The target is an HTH hxlR-type domain-containing protein.

Target sequence: MKRAVGKSTCPMNMFLEVFGDPWTLLVLRDMLLVGKRRPVEFLDSAERISTSVLLDRLKRLEAANLVARVGSGERNQVHYVPTERAVDALPVLFEMALWSMEHEPHAQPLDQVITRIRSDPDDYIAEIRAELDREMSESAGAGR

Starting minibinder sequence: STVEEILERIENDPDIDEDTMLRYLHMAFDGKLTDEEFDAVEAFVEKGDAEAIERLRAAGLSEPARNAIRLVEAWARQQ

Computed backbone of the complex, before any changes:
Amino acid sequence: MKRAVGKSTCPMNMFLEVFGDPWTLLVLRDMLLVGKRRPVEFLDSAERISTSVLLDRLKRLEAANLVARVGSGERNQVHYVPTERAVDALPVLFEMALWSMEHEPHAQPLDQVITRIRSDPDDYIAEIRAELDREMSESAGAGR
Amino acid sequence: STVEEILERIENDPDIDEDTMLRYLHMAFDGKLTDEEFDAVEAFVEKGDAEAIERLRAAGLSEPARNAIRLVEAWARQQ
Repeated sequence: MKRAVGKSTCPMNMFLEVFGDPWTLLVLRDMLLVGKRRPVEFLDSAERISTSVLLDRLKRLEAANLVARVGSGERNQVHYVPTERAVDALPVLFEMALWSMEHEPHAQPLDQVITRIRSDPDDYIAEIRAELDREMSESAGAGR
Repeated sequence: STVEEILERIENDPDIDEDTMLRYLHMAFDGKLTDEEFDAVEAFVEKGDAEAIERLRAAGLSEPARNAIRLVEAWARQQ
């Protein structure tokens, strides 16, 4: 599908078209680094995301193939899981955190996350990907 | 509260579609409704099945079910 005529094809602009608002990357942080899946978990955030903003951002992430909305083992329960495309954004989230730790005097360490980002970031990404693969295998075994 | 936030949104936006309303229900009531309660509220949203809601009322409403019915009825009045 072609992009609208007149919009820049600069890679930074194209990235901002997907991620360029205050909430999208925070939802991905919670999903990829904290492991949130259920709606109630996303609403329990330090930044206090509202229900309507969360819903809008999850719908946009689904449309961008960054998030899949899936049923749980119980009927009428839904979970939100990251796709491989979303996992590929982890280096961007890492650089966001590192910039803030260097330049913002009030930034606080994210427990073990910052340590992993500084020491073995590729292994950390591989671990996150492996855990997601296990989660997906267990869901596929549960059926349709 | 999440319920009051959604109710305010419903009252201020007459164009909330069916899919959005169902997503609000999943967000607000994850783990709080029985399958029967959720199925009844979903049938009301998808099919206008008011009898499903009335069967829940007759059986006695839990607080989450009362709130879910409150939301979908407010939404339906905006349609």

All structures and outcomes described here are computed rather than measured, and real binding may differ.

## Mutant 1

For p.Tyr24Glu with p.Asp30Ser, the model expects binding to fall sharply relative to the parent, here the starting design. In the parent, Tyr24 rests against target Thr51 and Leu55, while Asp30 forms a salt bridge with target Arg38. The mutant cannot be placed reliably on the target, plausibly because it gives up both an aromatic surface and a charge pair. The parent is kept.

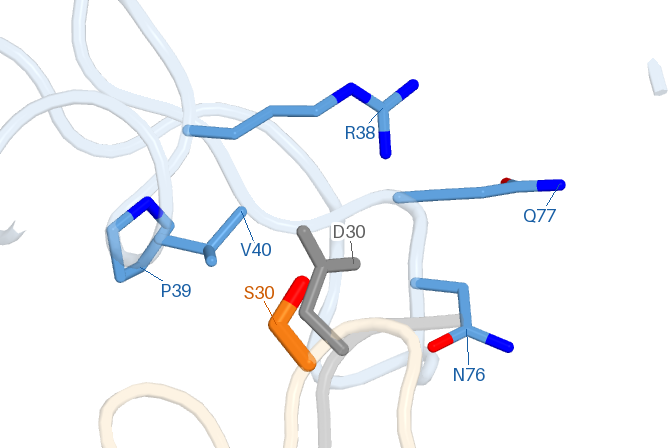
Binder p.Asp30Ser near target Arg38 and Val40, with the old side chain gray, the new one orange and target residues blue. The close-ups each come from a single predicted structure, whose polar contacts are dashed; only those that persist from model to model count as bonds in the text.

## Mutant 2

With p.Asp30Glu and p.Phe38His, predicted engagement of the target wanes greatly. The parent's Asp30 pairs with target Arg38, and its Phe38 lies against target Asn76. Glutamate keeps the charge but reaches farther, and histidine is smaller and more polar than phenylalanine. No dependable complex emerges to show which difference matters.

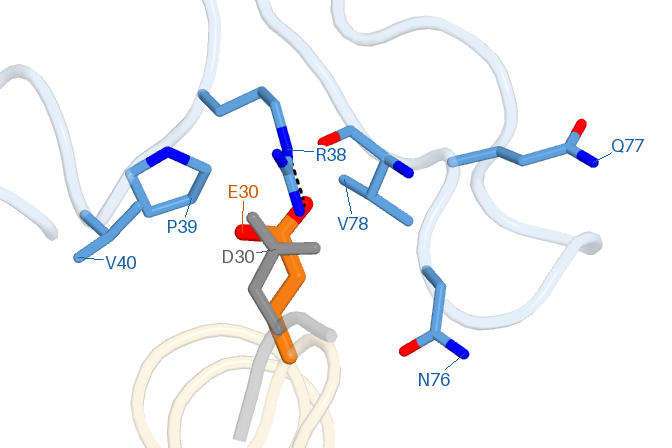
Binder p.Asp30Glu beside target Arg38, Pro39 and Val40.

## Mutant 3

The p.Arg9Ile, p.Arg23Phe mutant is severely impaired in predicted binding. Binder Arg9 has no stable partner, but Arg23 lies along target Leu55 and Lys59 and forms a salt bridge with Glu62. Phenylalanine can supply a nonpolar surface but no charge, a possible reason why this mutant finds no settled position.

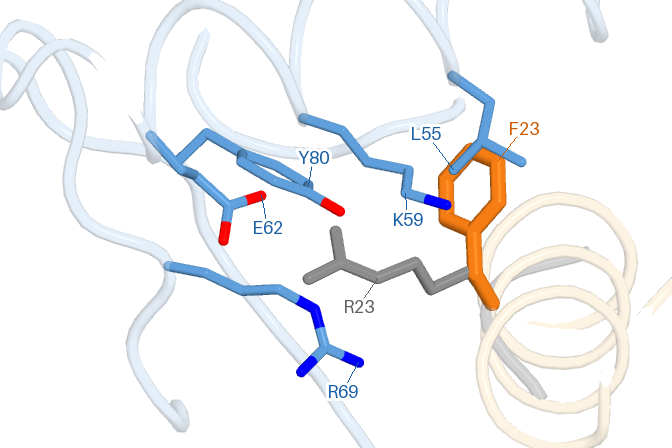
Binder p.Arg23Phe, overlaid on the parent's pose, near target Leu55, Lys59 and Glu62.

## Mutant 4

Put simply, p.His26Asp, p.Asp35Met and p.Phe38Asp are expected to make this binder stick less tightly. The parent's His26 and Phe38 both meet target Asn76, with His26 also covering target Val78, whereas its Asp35 only grazes the surface. Exchanging rings for short carboxylates probably sacrifices packing, although the mutant's placement is too uncertain to tell.

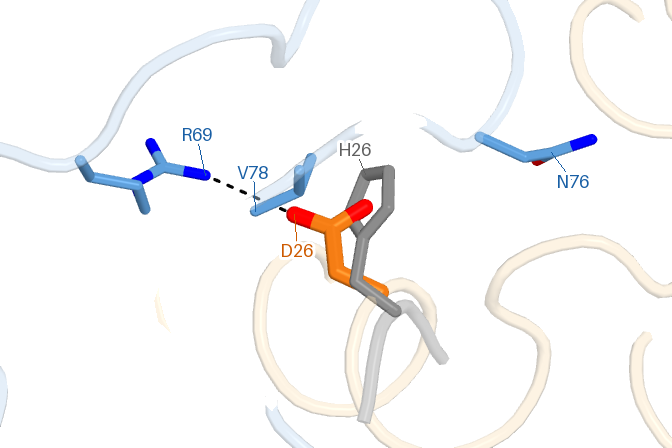
Binder p.His26Asp near target Arg69, Asn76 and Val78.

## Mutant 5

For p.Glu5Leu with p.Met27Phe, the model expects a steep fall in binding. Binder Glu5 hydrogen-bonds to target Thr51, and binder Met27 fits among target Pro39, Thr51, Leu54 and Leu55. A leucine side chain cannot make those bonds, and a rigid ring may not fit where flexible methionine does. Without a reliable complex, both explanations remain tentative.

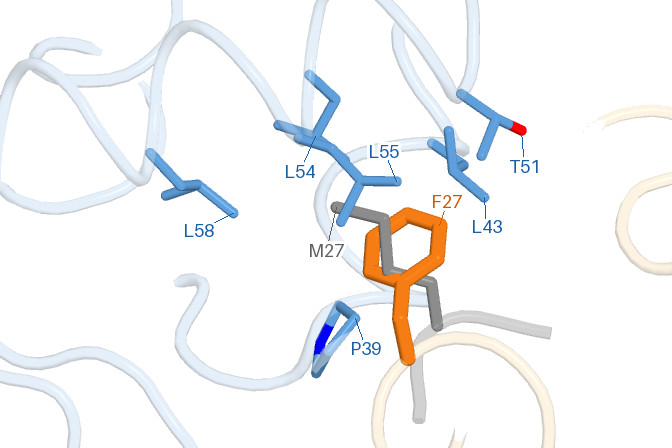
Binder p.Met27Phe among target Pro39, Thr51, Leu54 and Leu55.

## Mutant 6

With p.Glu5Pro, p.Asp35Arg and p.Asp39Glu, modelled engagement weakens greatly, and no clear binding arrangement remains. Proline cannot reproduce the hydrogen bonds from binder Glu5 to target Thr51, and it may distort the first helix. Binder Arg35 could also repel target Arg75, the salt-bridge partner of the parent's Asp39. The starting design remains the parent.

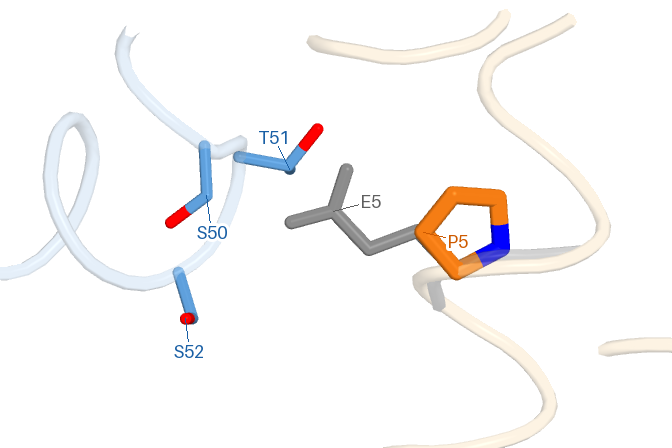
Binder p.Glu5Pro, overlaid on the parent's pose, beside target Ser50, Thr51 and Ser52.

## Mutant 7

The p.Ile6Val, p.Met27Ile mutant is greatly improved in predicted binding and becomes the parent. Binder Val6 still touches target Thr51, while binder Ile27 keeps target Pro39, Thr51 and Leu55 but gives up Leu54.

Elsewhere, binder Asp30 gains contact with target Pro39 and a hydrogen bond to the Val40 backbone, and binder Glu5 trades a bond to target Thr51 for one to Ser52. The shorter side chains may let the surfaces settle together better, though neither replacement can be credited alone.

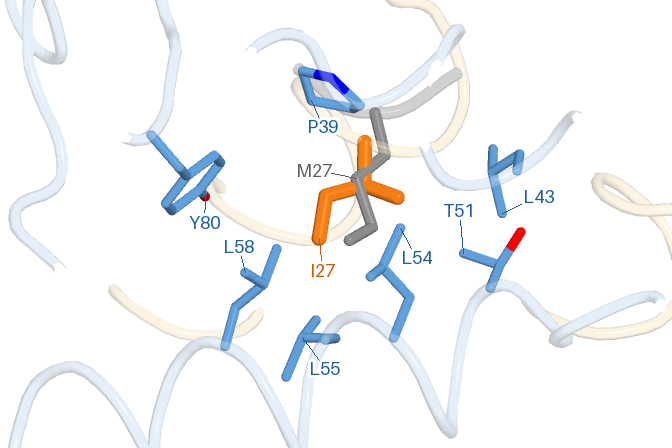
Binder p.Met27Ile among target Pro39, Thr51, Leu54 and Leu55.

## Mutant 8

Together, p.Arg9Asn and p.Phe29Leu are predicted to make the binder stick more tightly, and both are carried forward. Whereas binder Arg9 only brushes target Ser52, the compact amide of Asn9 hydrogen-bonds to target Thr51. Binder Leu29 scarcely reaches the target.

Binder His26 and Glu42 also gain, respectively, a hydrogen bond and a salt bridge to target Arg75. These additions may outweigh the contacts that binder Thr2 and Glu5 lose along target Ser50 to Ser52.

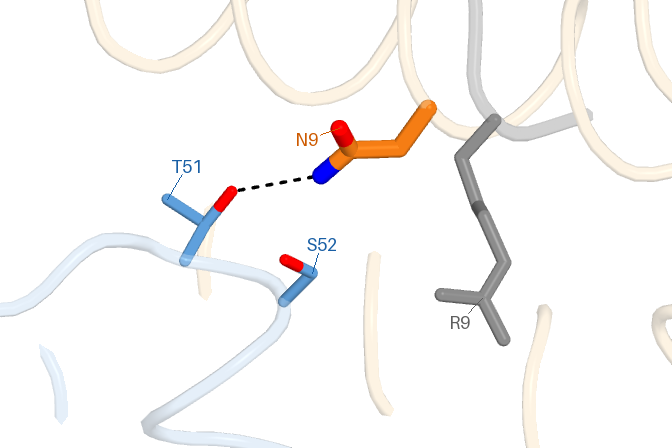
Binder p.Arg9Asn beside target Thr51 and Ser52.

## Mutant 9

For p.Thr2Ile, p.Thr20Asp and p.Ile69Val, the model expects binding to rise. Binder Ile2 makes a hydrophobic contact with target Leu43, which threonine hardly reaches. Binder Asp20 gives up contact with target Leu55 but turns a hydrogen bond with Lys59 into a salt bridge. Either could contribute, as could an indirect effect of binder Val69, which has no lasting target contact. This mutant becomes the parent.

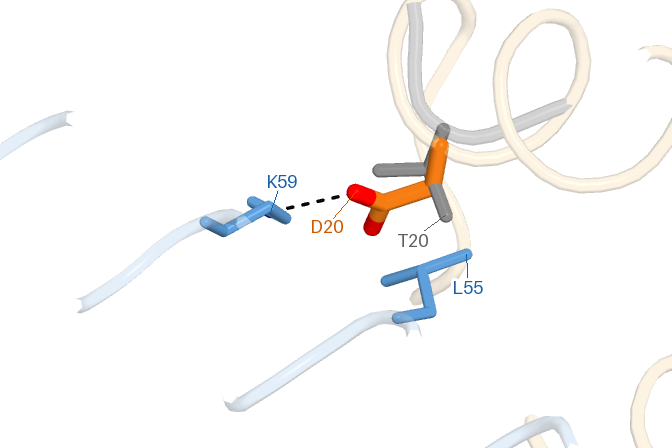
Binder p.Thr20Asp near target Leu55 and Lys59.

## Mutant 10

With p.Phe38Trp and p.Glu42Asp, predicted engagement persists essentially unchanged. Binder Trp38 covers target Arg75 and Asn76 as phenylalanine does, while the shorter Asp42 loses the salt bridge to that arginine. The bridge may be dispensable, or the larger ring may offset its loss. The parent is kept.

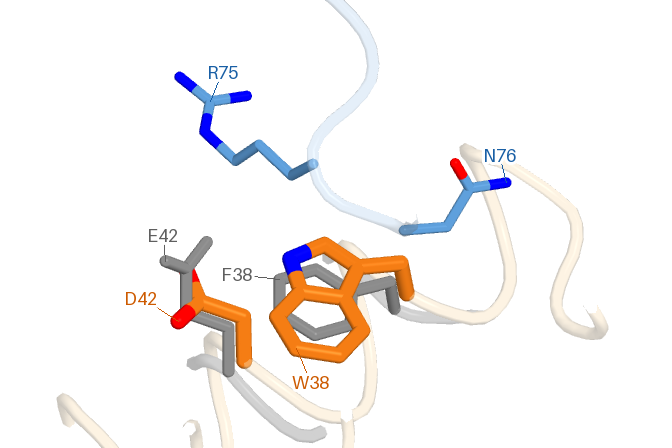
Binder p.Phe38Trp and p.Glu42Asp beside target Arg75 and Asn76.

## Mutant 11

The p.Asp20Thr, p.His26Glu mutant is impaired in predicted binding. Binder Thr20 returns from a salt bridge to a hydrogen bond with target Lys59. Binder Glu26 pairs with target Arg69 and still touches Val78, but loses histidine's contacts with target Arg75, Asn76 and Gln77. The new charge pair apparently does not repay these losses.

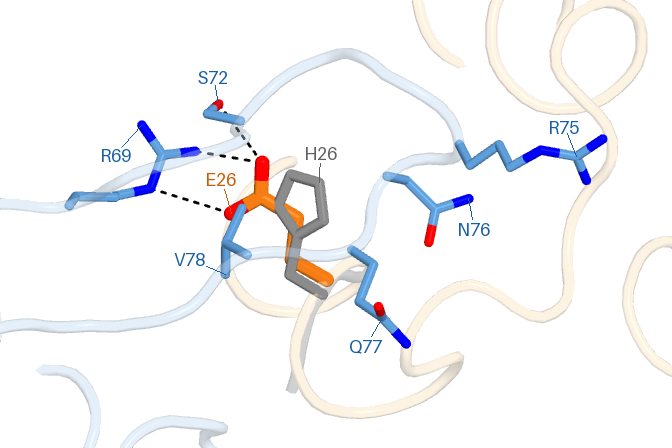
Binder p.His26Glu near target Arg69 and Arg75 to Val78.

## Mutant 12

Put simply, p.Asn9His and p.His26Gly are expected to make the binder stick far less tightly. In the parent, Asn9 bonds to target Thr51 and His26 lies along target Arg75 to Val78. Glycine removes the ring and tends to destabilize helices, a plausible cause, but the mutant has no trustworthy placement from which to read new contacts.

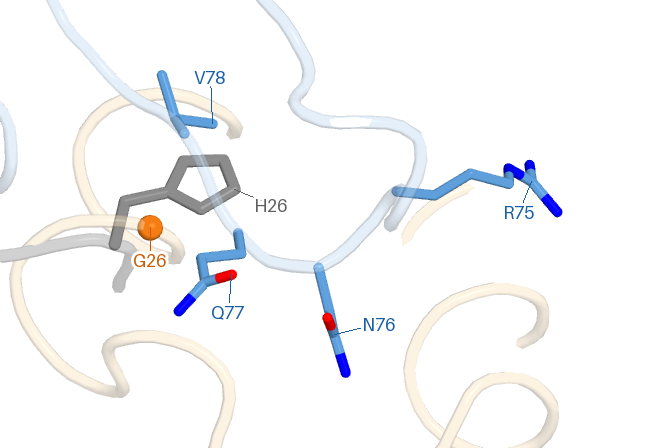
Binder p.His26Gly beside target Arg75, Asn76, Gln77 and Val78.

## Mutant 13

For p.Val6Met with p.Ile27Val, the model expects binding to fall sharply. Binder Met6 still touches target Thr51, but the smaller Val27 no longer does. Binder Tyr24 also loses target Thr51 and Ser52, and binder Arg23 leaves target Leu55 while gaining a bond to Tyr80. Adding bulk at one position and removing it at the other seems to disturb the surrounding packing.

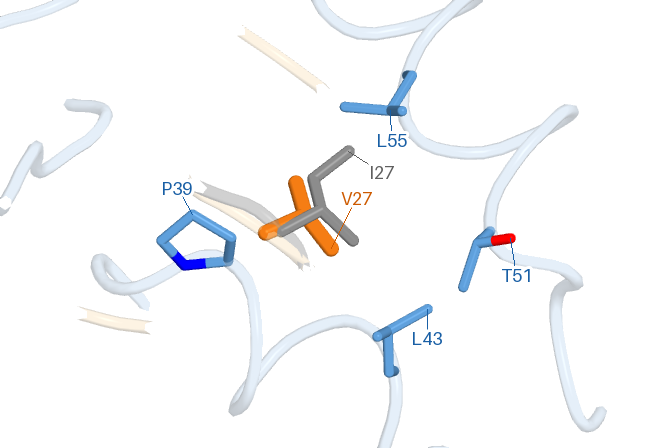
Binder p.Ile27Val among target Pro39, Thr51 and Leu55.

## Mutant 14

With p.Asn9Ile and p.Ile27Leu, computed engagement wanes greatly. Binder Ile9 rests on target Thr51 and Ser52 but cannot make asparagine's hydrogen bond. Binder Leu27 keeps the same partners as isoleucine, yet binder Val6, Arg23 and Tyr24 each lose packing. A conservative replacement may thus keep its own contacts while shifting its neighbours, although Ile9 could equally be responsible.

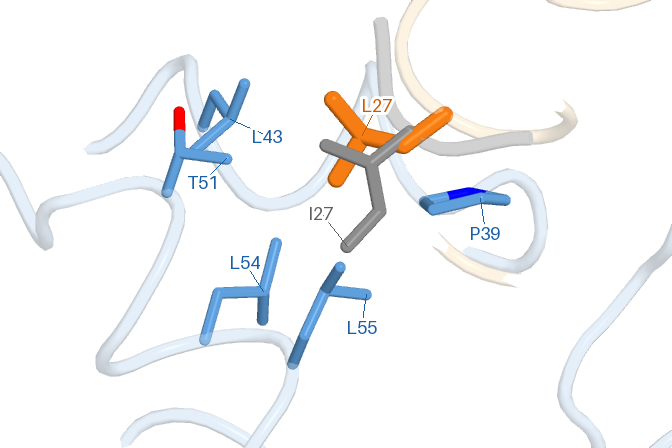
Binder p.Ile27Leu among target Pro39, Thr51 and Leu55.

## Mutant 15

The p.Ile2Phe, p.Glu5Lys, p.Phe38Trp mutant is severely impaired in modelled binding. Binder Phe2 keeps target Leu43 and adds Thr51, while binder Trp38 holds target Asn76 but loses Arg75. Binder Lys5 only skims target Thr51. Because lysine's ammonium group cannot accept hydrogen bonds as glutamate does, this replacement is a likely contributor, though it is not tested alone.

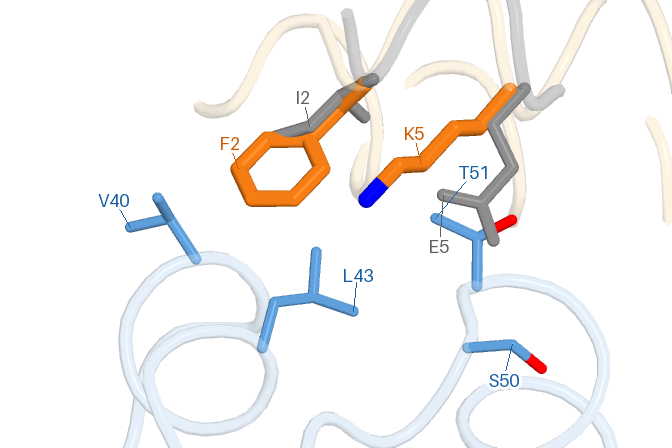
Binder p.Ile2Phe and p.Glu5Lys near target Leu43, Ser50 and Thr51.

## Mutant 16

Together, p.Asn9Glu and p.His26Gln are predicted to loosen the binder's hold. Binder Glu9 touches target Ser52 instead of bonding to Thr51. Binder Gln26 preserves the bond to the target's Arg75 backbone and adds one to Arg69, but loses Asn76 and Gln77. Glutamine appears to mimic histidine's hydrogen bonding better than its flat packing surface.

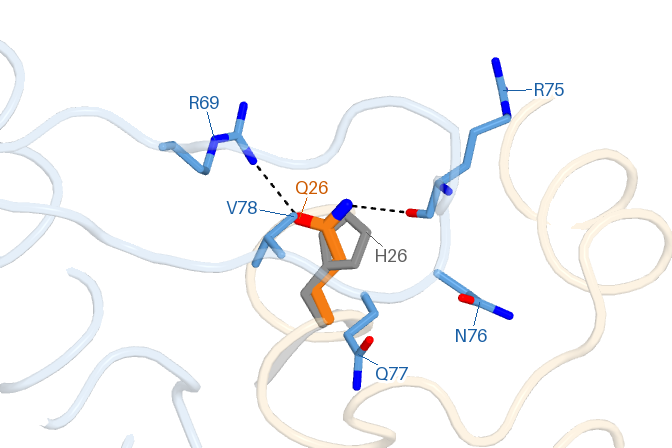
Binder p.His26Gln near target Arg69 and Arg75 to Val78.

## Mutant 17

For p.Gly31Arg with p.Phe38Gln, the model expects binding to hold roughly steady. Binder Arg31 spreads over target Arg38, Asn76 and Gln77 and bonds to the backbone of Asn76 and Val78, but brings its positive charge close to that of Arg38. Binder Gln38 keeps target Arg75 and loses Asn76, and the contacts of binder His26 shift. Gains and costs may cancel, and the parent is kept.

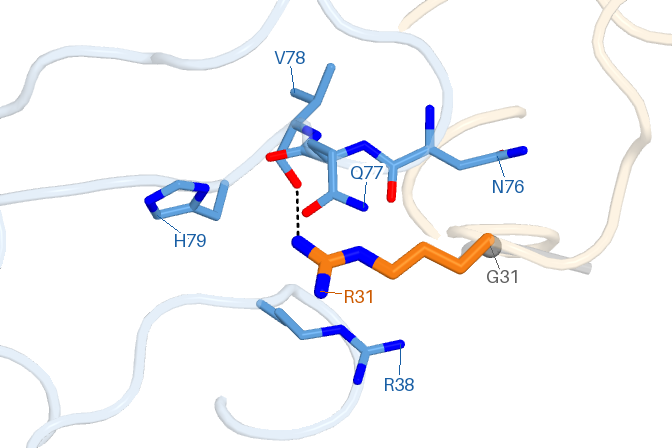
Binder p.Gly31Arg near target Arg38, Asn76, Gln77 and Val78.

## Mutant 18

With p.Asn9His, p.Ile10Val and p.Val69Ile, predicted engagement wanes. Binder His9 retains the hydrogen bond to target Thr51 and adds contact with Ser52, while binder positions 10 and 69 have no stable target partner before or after. The contacts do not explain this decline.

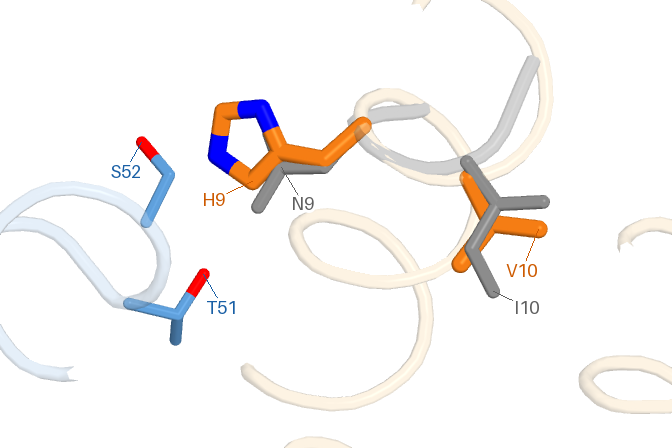
Binder p.Asn9His and p.Ile10Val with target Thr51 and Ser52.

## Mutant 19

The p.Phe38Asp, p.Asp39Trp mutant is impaired in predicted binding. Binder Asp38 only grazes target Glu74 and Asn76, whereas phenylalanine lies against target Arg75 and Asn76. Binder Trp39 loses the salt bridge to that arginine and finds no other partner. The ring and the acid seem better suited to their original positions, and the parent is kept.

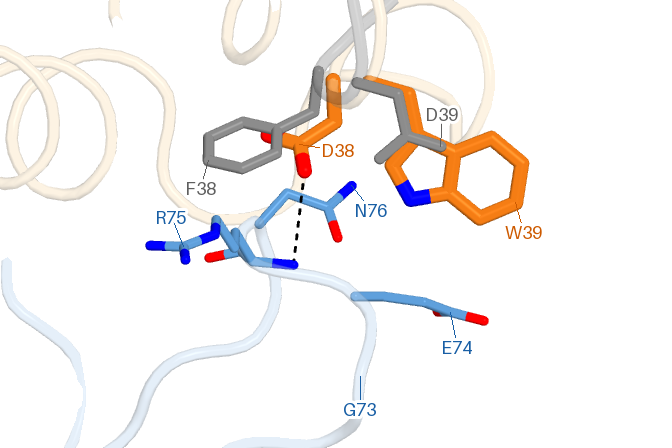
Binder p.Phe38Asp and p.Asp39Trp near target Glu74, Arg75 and Asn76.

## The resulting design

The best design is mutant 9, predicted to bind far better than the start and with a confidently modelled interface. It carries p.Thr2Ile, p.Ile6Val, p.Arg9Asn, p.Thr20Asp, p.Met27Ile, p.Phe29Leu and p.Ile69Val.

Final sequence: SIVEEVLENIENDPDIDEDDMLRYLHIALDGKLTDEEFDAVEAFVEKGDAEAIERLRAAGLSEPARNAVRLVEAWARQQ

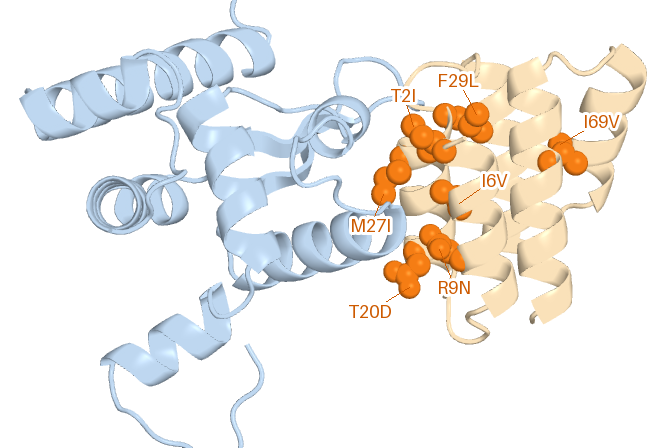
The final complex, with the target pale blue, the binder pale orange and side chains that differ from the start as orange spheres.

The predictions favor closely fitted nonpolar side chains over target Pro39, Leu43, Thr51 and Leu55, supplied by binder Ile2, Val6, Tyr24 and Ile27. They also favor hydrogen-bonding partners for target Thr51, here binder Glu5 and Asn9. Along target Arg75 to Val78, the preferred residue is binder His26, which both packs and bonds, supported by an aromatic ring at position 38, although glutamine there is tolerated alongside Arg31.

Complementary charges complete the modelled interface. Binder Asp19, Asp20, Asp30 and Asp39 meet target Arg69, Lys59, Arg38 and Arg75, respectively, and binder Arg23 meets target Glu62. The bridge from binder Glu42 may matter less.

Because replacements always come in groups, individual preferences are inferences. With that caution, the predictions argue against enlarging binder position 6, reshaping Ile27, replacing Glu5, Asn9 or His26, removing the charge of Arg23 or Asp30, and putting acids in place of the rings at positions 24 and 38.